# Editing a minibinder against Helicobacter ZapA

The target is the cell division protein ZapA from Helicobacter.

Target sequence: MTDERLEIALNGKRYVISCKTLHNDVKSELQAVFTQELEPLALLKLYIAKAQEYALICQSLEHLYKSLEGLDSALGDSNVQISPL

Starting binder sequence: DEYDEFVRLLKELARFLDEIDGEPPPELRRIARKVKRKIERLIEKMRNGNFDGRTVRRIAKLLIRLRQILKRLLRVRRFMRILFRIFLNQ

The predicted pose of the binder on its target:
């Protein structure tokens, strides 16, 4: 089996996911989650957990933007113009 | 060399932000564009050569954290899209 495909089992059915364009980190997490067959409720719970994680990461990004804006403001025109004769 | 590594980090972050801009939710698109503009402004300030070492280290710490956040964001977004497609095929 090549690393381009990942077989998963869900609710008594098997699916094939193309991993050709996936980051290795995403592929590894999919393999870990689908080590065992999942029920549909477990899949929904996983999606909701990931949606919450996504929202928290967006909050972290907004916080980081505010930190960058604060640092940029503190730098201001730190470029000093000196005009010697 | 510290300057060159810093510039490489900035360019990598800009590339990650472009990848997010592909098909993000509107709110994420807004935030990503704001962060990208701020990074581009910092690159311009670096070209003017007015950063001291303490300031460079503070910015570098924020950019390393930003890289980690963006990397995780892309991973989670891709994972959610895959889960959603699997769910739709039920």
């Amino acid at each position: 089996m090549t690393d381009e495909r990942l077989e998963i089992a869900l609710n008594g059915k098997r699916y094939v996911i193309s991993c050709k364009t996936l980051h290795n980190d995403v592929k590894s997490e999919l393999q870990a989650v689908f080590t065992q067959e999942l029920e549909p409720l477990a899949l929904l719970k996983l999606y909701i957990a990931k949606a919450q994680e996504y929202a928290l990461i967006c909050q972290s990004l907004e916080h980081l933007y505010k930190s960058l804006e604060g640092l940029d403001s503190a730098l201001g025109d730190s470029n000093v113009q000196i005009s010697p004769l | 060399d510290e300057y060159d590594e810093f510039v490489r980090l900035l360019k990598e972050l800009a590339r990650f932000l472009d990848e997010i801009d592909g098909e993000p939710p509107p709110e994420l698109r807004r935030i990503a564009r704001k962060v990208k503009r701020k990074i581009e402004r910092l690159i311009e300030k670096m070209r003017n050569g007015n950063f001291d070492g303490r300031t460079v280290r503070r910015i570098a710490k924020l950019l390393i954290r930003l890289r980690q956040i963006l990397k995780r964001l892309l991973r989670v977004r891709r994972f959610m899209r895959i889960l959603f497609r699997i769910f739709l095929n039920q």

Every structure and every verdict on binding here comes from a prediction, not a measurement.

## Mutant 1: Leu28 to Ala, Ile69 to Leu, Arg72 to Gln, Phe84 to Arg

Together, these binder edits are likely neutral for binding, relative to the starting design. In the binder's second helix, Ala28 keeps the target's Tyr54 but lets go of Cys58, which binder Ile31 picks up. In the third helix, Leu69 loses the target's Leu64, while Gln72 and Arg84 only graze its Ile57 and Tyr47. Those contacts appear dispensable, and the starting design remains the running best.

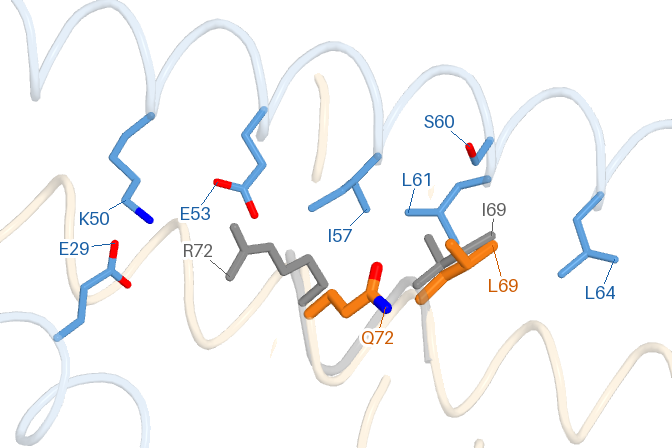
Ile69 to Leu and Arg72 to Gln, with old side chains in gray, new ones in orange, and target residues including Ile57, Leu61 and Leu64 in blue. Here and below, any dashes link polar atoms that lie close in one sampled model; the text goes by what most predictions agree on, which may be fewer bonds.

## Mutant 2: Leu83 to Pro

This edit is predicted to make the binder far less sticky toward the target. Leu83, late in the third helix, normally nestles among the target's Phe34, Leu46 and Tyr47. With proline there, no reliable bound arrangement emerges. Proline lacks the backbone NH that a helix uses for hydrogen bonding, so it probably distorts the helix as well as giving up leucine's reach. Leu83 stays.

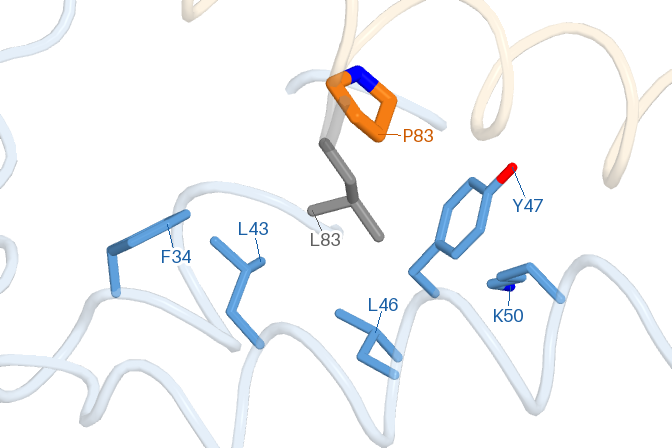
Leu83 to Pro, shown with the target's Phe34, Leu46 and Tyr47.

## Mutant 3: Leu83 to Ile

Relative to the running best, predicted binding is about unchanged. Isoleucine keeps the target's Leu46 and Tyr47 and trades Phe34 for Leu43. This greasy patch seems to accept a differently branched hydrocarbon, but with no clear gain, the edit is not kept.

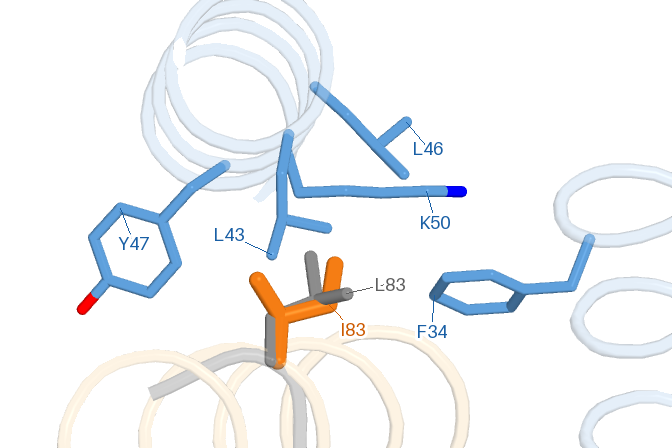
Leu83 to Ile, shown with the target's Phe34, Leu43, Leu46 and Tyr47.

## Mutant 4: Ile31 to Leu, Arg75 to Lys, Val76 to Gln, Phe79 to Asn

These edits give a far worse binder in the prediction. Before them, Ile31 touches the target's Leu61, Arg75 forms a salt bridge with its Asp25, and Val76 lies against its Tyr54 and Ile57. Binder Phe79 covers a patch that includes the target's Leu30, Val33 and Leu46.

The mutant has no convincing docked structure and is dropped. Putting polar amides at both 76 and 79 could be costly, since they would shed water with few hydrogen-bond partners in return, but no one edit can be blamed.

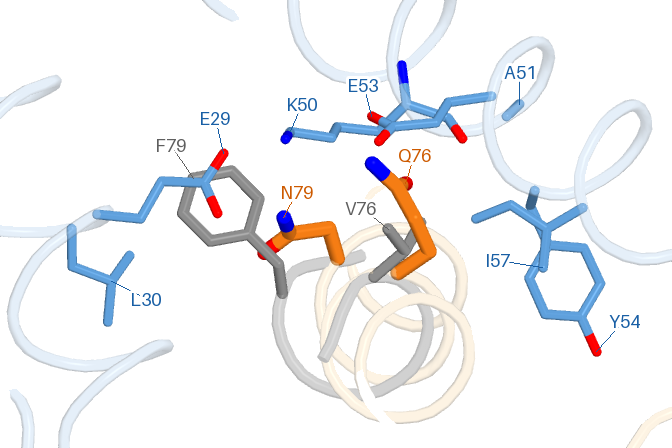
Val76 to Gln and Phe79 to Asn, laid onto the earlier design's pose near the target's Leu30, Lys50, Tyr54 and Ile57.

## Mutant 5: Lys34 to Arg, Val35 to Asn, Leu42 to Phe, Met80 to Ile

With these edits installed, the binder is expected to be inferior. Arg34 adds a salt bridge to the target's Glu62, and Phe42 reaches its Asp72 more fully than leucine does. Meanwhile Asn35 loses the target's Leu61, and Ile80 loses its Ala51. The lost nonpolar packing may outweigh the new charge pair, though the effects can't be separated. None of the edits carries forward.

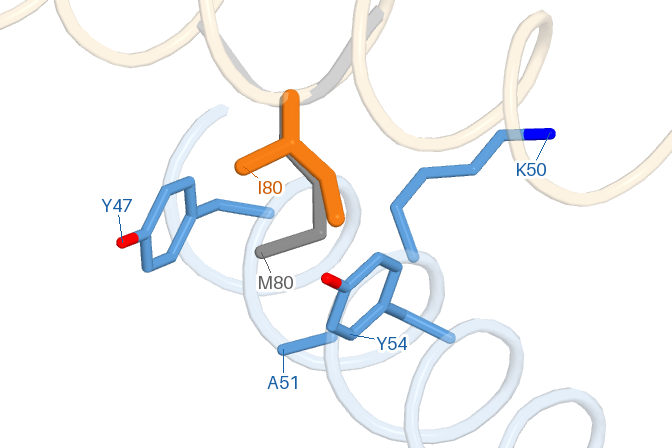
Met80 to Ile, shown with the target's Tyr47, Lys50, Ala51 and Tyr54.

## Mutant 6: Leu73 to Ala

This edit brings a gain in predicted affinity. Leu73, in the third helix, rests on the target's Tyr54 and Ile57, whereas alanine only brushes them. Elsewhere, binder Glu27 now lies against Tyr54 and hydrogen-bonds to it, as binder Pro25 loses touch with that ring. Binder Arg58 also reaches the target's Leu71.

A plausible reading is that leucine crowds this spot, and a small, helix-friendly alanine lets its neighbors settle better. This mutant becomes the running best.

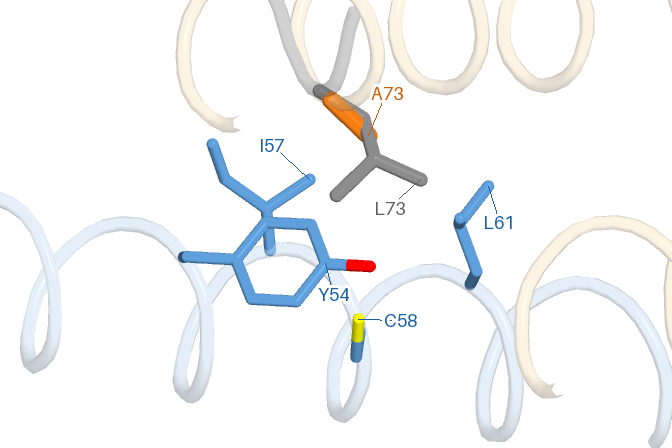
Leu73 to Ala, shown with the target's Tyr54, Ile57 and Leu61.

## Mutant 7: Leu66 to Gln

This edit is likely detrimental to binding, relative to the running best. Leu66, midway along the third helix, sits against the target's Leu61 and Leu64. Glutamine keeps Leu61 and even hydrogen-bonds to its backbone, but loses Leu64. The new bond apparently doesn't repay the cost of placing a polar group among leucines, so Leu66 stays.

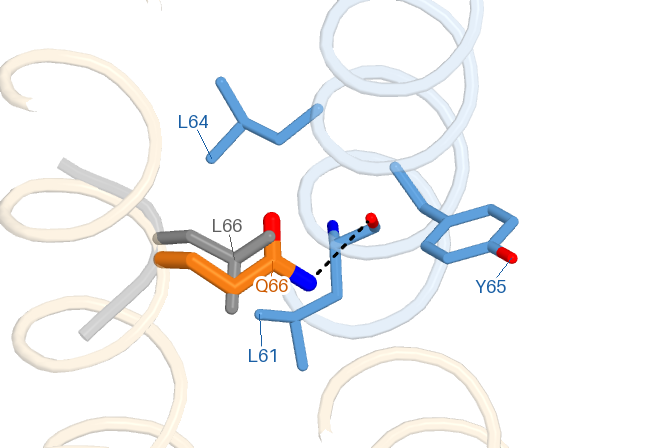
Leu66 to Gln, shown with the target's Leu61, Leu64 and Tyr65.

## Mutant 8: Val76 to Thr

In the prediction, this edit leaves the binder about as sticky as before. Threonine has nearly valine's shape and meets the same target residues: Glu53, Tyr54 and Ile57. The site seems to tolerate some polarity in a compact side chain. Val76 is retained.

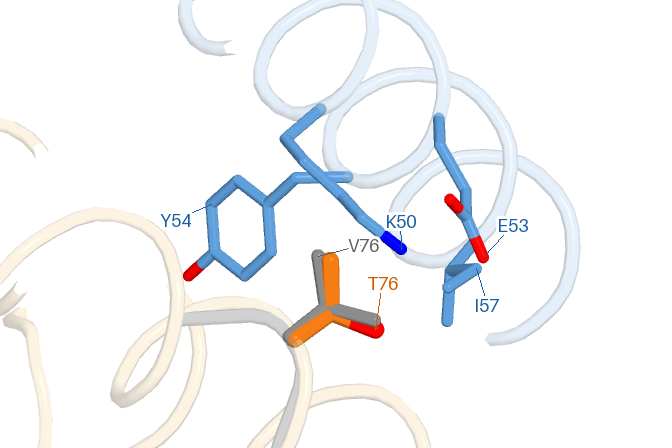
Val76 to Thr, shown with the target's Glu53, Tyr54 and Ile57.

## Mutant 9: Phe51 to Leu, Ile69 to Tyr, Leu83 to Met, Phe87 to Tyr

Against the running best, computed binding holds roughly steady. Leu51, in a binder loop, still touches the target's Leu75, and Tyr87 still touches its Leu43. The larger Tyr69 extends to the target's Ile57 and Ser60, while Met83 gives up its Phe34 and Tyr47. Gains and losses may cancel, or each swap may simply be mild. The set is not kept.

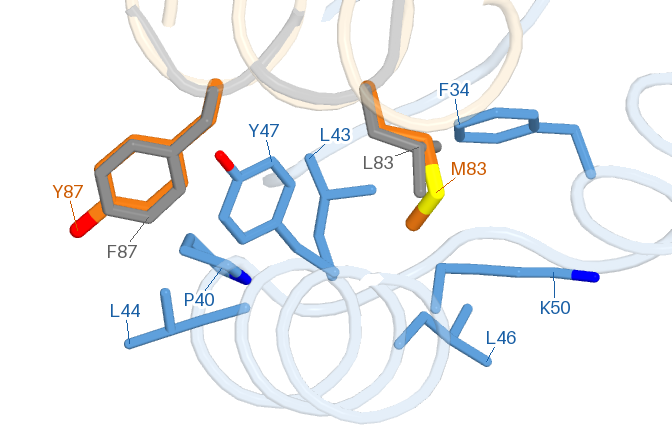
Leu83 to Met and Phe87 to Tyr, shown with the target's Phe34, Leu43, Leu46 and Tyr47.

## Mutant 10: Arg72 to Lys

The forecast for this edit: no real change in binding. In the running best, binder Arg72 lies across the target's Ile57 and forms a salt bridge with Glu53. Lysine keeps the Ile57 contact but not the bridge. That pairing probably adds little, as is common for charges near water. Arg72 stays.

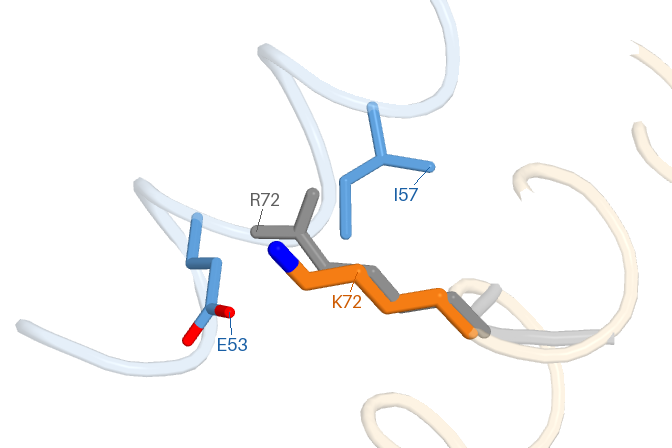
Arg72 to Lys, shown with the target's Glu53 and Ile57.

## Mutant 11: Lys34 to Arg, Val35 to Gln, Leu70 to Lys, Phe84 to Val

With these edits in place, the binder is predicted to be far inferior. In the running best, Lys34 pairs with the target's Glu62 and joins Val35 against its Tyr65. Binder Leu70 touches the target's Leu61, and Phe84 its Tyr47.

No trustworthy complex emerges, and the set is discarded. A charged lysine facing Leu61 is one suspect. Another is the polar residue at 35, a feature shared with mutant 5, although both mutants also carry Arg34.

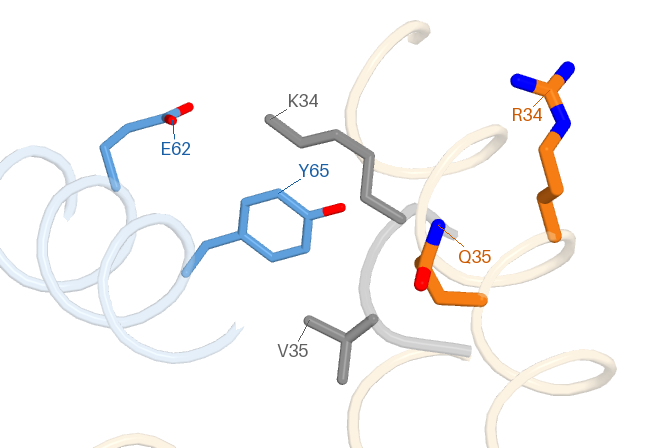
Val35 to Gln and Lys34 to Arg, laid onto the earlier design's pose near the target's Glu62 and Tyr65.

## Mutant 12: Lys38 to Gln

Predicted affinity for this mutant is on par with the running best. Lys38, in the second helix, touches the target's Leu68 and forms a salt bridge with Asp72. Glutamine gives up the bridge but stays against both residues and adds the target's Tyr65. Charge seems optional here, perhaps because binder Arg41 and Lys45 also lie near Asp72. The edit is not adopted.

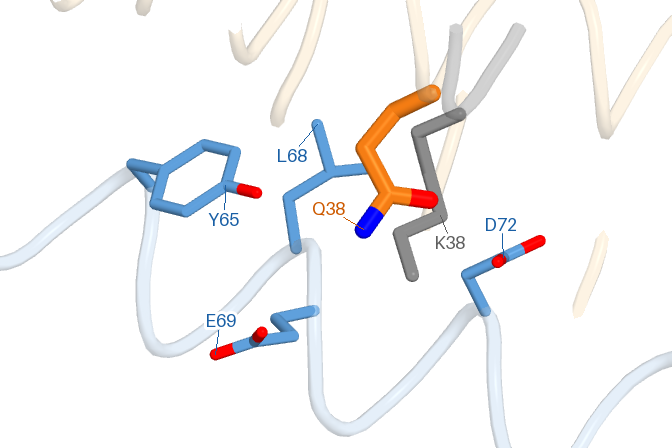
Lys38 to Gln, shown with the target's Tyr65, Leu68 and Asp72.

## Mutant 13: Glu27 to Gln, Leu42 to Arg, Ile82 to Val, Phe87 to Met

This combination is likely to weaken binding. Much of it looks helpful: Arg42 forms a salt bridge with the target's Asp72, Val82 adds its Ile17, and Met87 spreads to its Leu44 and Tyr47. However, Gln27 leaves the target's Tyr54 for Cys58, giving up a hydrogen bond, and binder Lys45 loses its bond to the Asp72 backbone. Those losses may matter more than the gains, though no edit is tested alone. The running best stands.

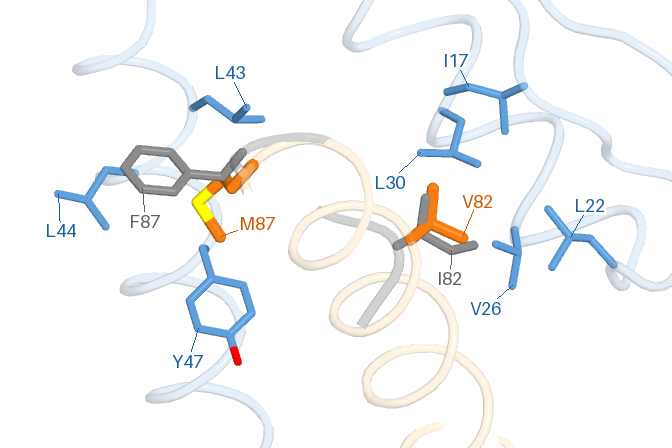
Ile82 to Val and Phe87 to Met, shown with the target's Ile17, Leu22, Leu30, Leu43, Leu44 and Tyr47.

## Mutant 14: Ile59 to Leu, Arg65 to Tyr, Leu66 to Ile, Leu83 to Ile

These edits should make the binder no more or less sticky, according to the prediction. Leu59, Tyr65 and Ile83 keep their predecessors' partners, while Ile66 holds the target's Leu64 and swaps Leu61 for Leu68. Unlike glutamine, isoleucine keeps position 66 hydrophobic, which may be why it is tolerated. Nothing carries forward.

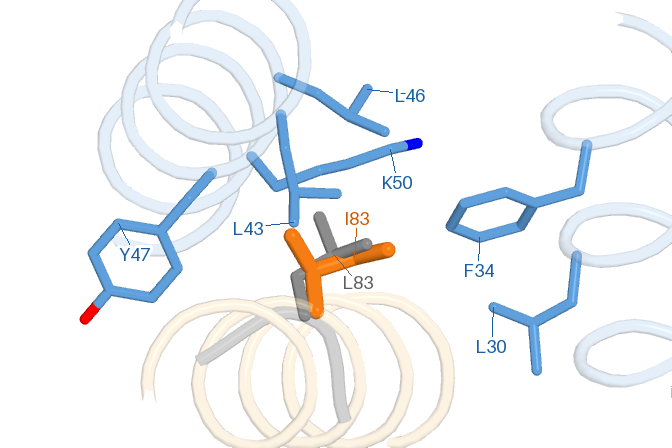
Leu83 to Ile, shown with the target's Phe34, Leu43, Leu46 and Tyr47.

## Mutant 15: Phe79 to Val

Relative to the running best, predicted binding improves. Phe79, in the third helix, contacts the target's Glu29, Leu30, Leu46 and Lys50. Valine withdraws from both leucines and picks up the target's Val26. Nearby, binder Arg75 switches its salt bridge from the target's Asp25 to Glu29, and binder Arg78 and Phe87 reach its Val26 and Pro40, respectively.

As at position 73, trimming a bulky side chain while staying nonpolar may let the helix seat more comfortably. Val79 joins Ala73 in the running best.

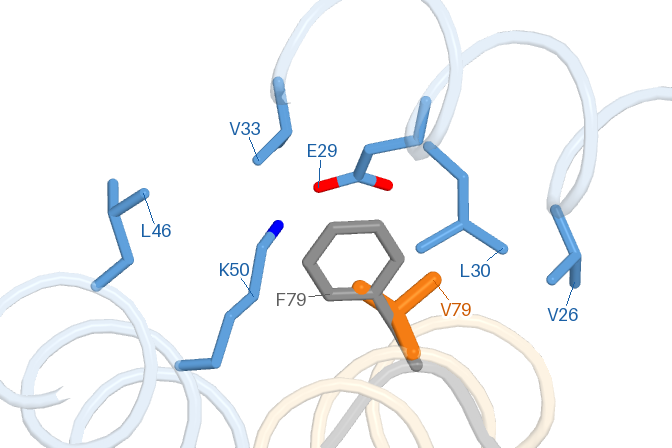
Phe79 to Val, shown with the target's Val26, Glu29, Leu30, Leu46 and Lys50.

## Mutant 16: Lys38 to Val

The computed result: essentially the same binding. Valine keeps lysine's contacts with the target's Leu68 and Asp72 but cannot form the salt bridge, and binder Leu42 now settles against Asp72. As with glutamine, the charge doesn't appear to be missed. The running best is unchanged.

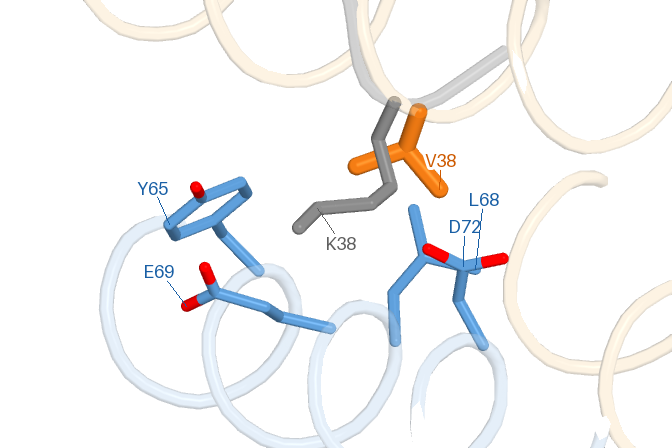
Lys38 to Val, shown with the target's Tyr65, Leu68, Glu69 and Asp72.

## Mutant 17: Lys38 to Val, Arg77 to Tyr, Met80 to Ala, Phe84 to Leu

With these edits installed, the binder is expected to prove superior. Val38 again drops the salt bridge. Tyr77 takes over arginine's contact with the target's Tyr54, and Leu84 stays against its Tyr47. Ala80 keeps the target's Tyr47 and Lys50 but releases Ala51 and Tyr54, while binder Arg78 gains a hydrogen bond to the target's His23.

Since Val38 alone is neutral, the gain probably involves the third-helix edits. Less crowding at 80 and 84, or an aromatic neighbor for Tyr54, could contribute, but the credit can't be divided. All four enter the running best.

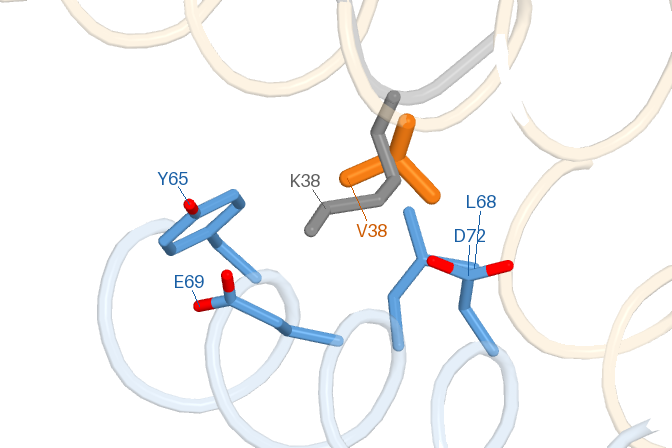
Lys38 to Val, shown with the target's Tyr65, Leu68, Glu69 and Asp72.

## Mutant 18: Glu27 to Asn

This mutant shows a loss of predicted affinity. Glu27, at the start of the second helix, lies against the target's Tyr54 and hydrogen-bonds to it. The shorter, uncharged asparagine hardly reaches Tyr54 or Cys58. Glutamine also loses this bond in mutant 13, which suggests that the carboxylate matters as well as the length. Glu27 stays.

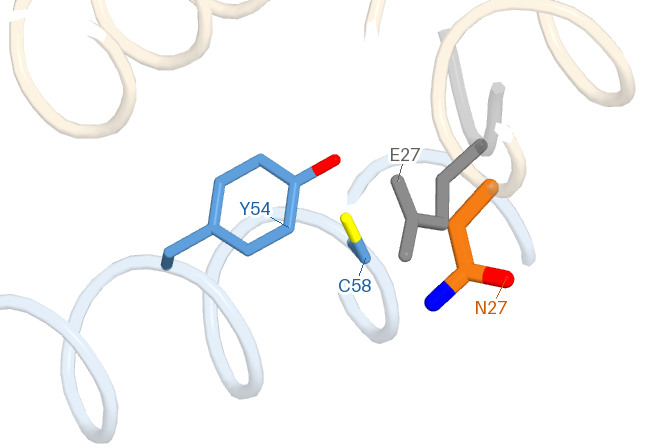
Glu27 to Asn, shown with the target's Tyr54 and Cys58.

## Mutant 19: Val38 to Ile

This edit is likely neutral for binding, relative to the running best. Isoleucine keeps the target's Leu68 and Asp72 and extends to its Tyr65 and Glu69, while binder Leu42 loses Asp72. The wider footprint brings no clear benefit, in keeping with the other swaps at this forgiving position. Val38 is retained.

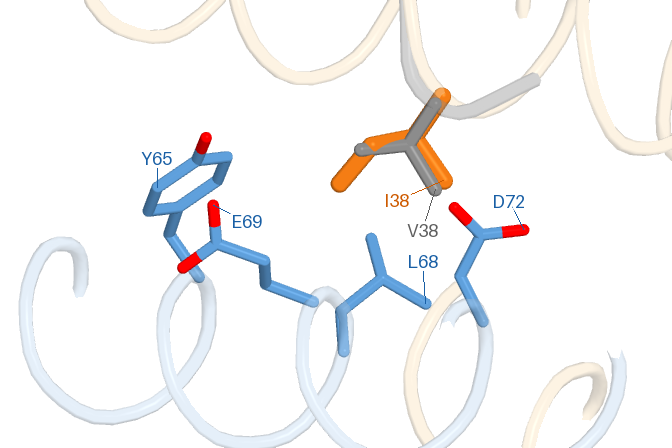
Val38 to Ile, shown with the target's Tyr65, Leu68, Glu69 and Asp72.

## The final design

The best design overall is mutant 17, which carries Lys38 to Val, Leu73 to Ala, Arg77 to Tyr, Phe79 to Val, Met80 to Ala and Phe84 to Leu. It is predicted to bind far better than the starting design, with a confidently modelled interface.

Final binder sequence: DEYDEFVRLLKELARFLDEIDGEPPPELRRIARKVKRVIERLIEKMRNGNFDGRTVRRIAKLLIRLRQILKRALRVYRVARILLRIFLNQ

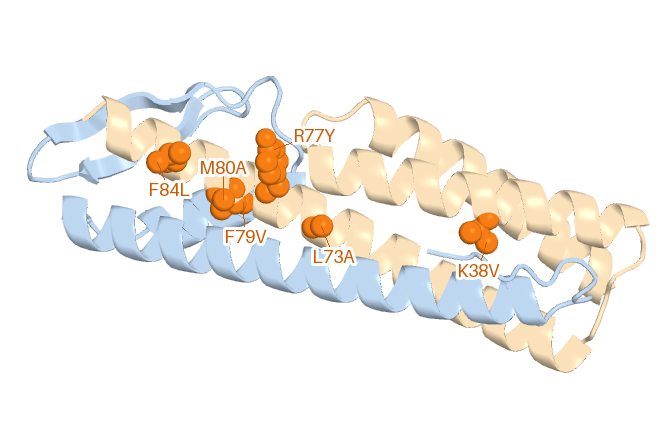
The whole final complex, with the target in pale blue, the binder in pale orange, and side chains that differ from the start as orange spheres.

## What ZapA wants from a binder

The predictions favor a long, largely hydrophobic face, supplied by the binder's third helix with help from the second. Binder positions 59, 62, 63, 66, 69 and 70 cover the target's run of Leu61, Leu64, Leu68 and Leu71, with leucine or isoleucine suiting position 66. Further along, binder positions 82, 83, 86 and 87 meet the nonpolar patch around the target's Leu30, Phe34, Leu43 and Tyr47. Leucine or isoleucine serves at 83.

Between these patches, the predictions favor compact side chains: alanine at 73, valine or threonine at 76, and valine at 79. Tyr77, Ala80 and Leu84 are supported only as a group. Among the binder's polar contacts, Glu27's hydrogen bond to the target's Tyr54 has the best support. The salt bridges from binder positions 38 and 72 look optional, and position 38 accepts lysine, glutamine, valine or isoleucine.

The predictions argue against proline at 83, glutamine at 66, asparagine at 27, and the original bulk at 73 and 79. Polar replacements at 35, 70 and 79, and glutamine at 76, are also suspect, though they appear only alongside other edits. On this target, a well-seated helix seems to count for more than extra contacts.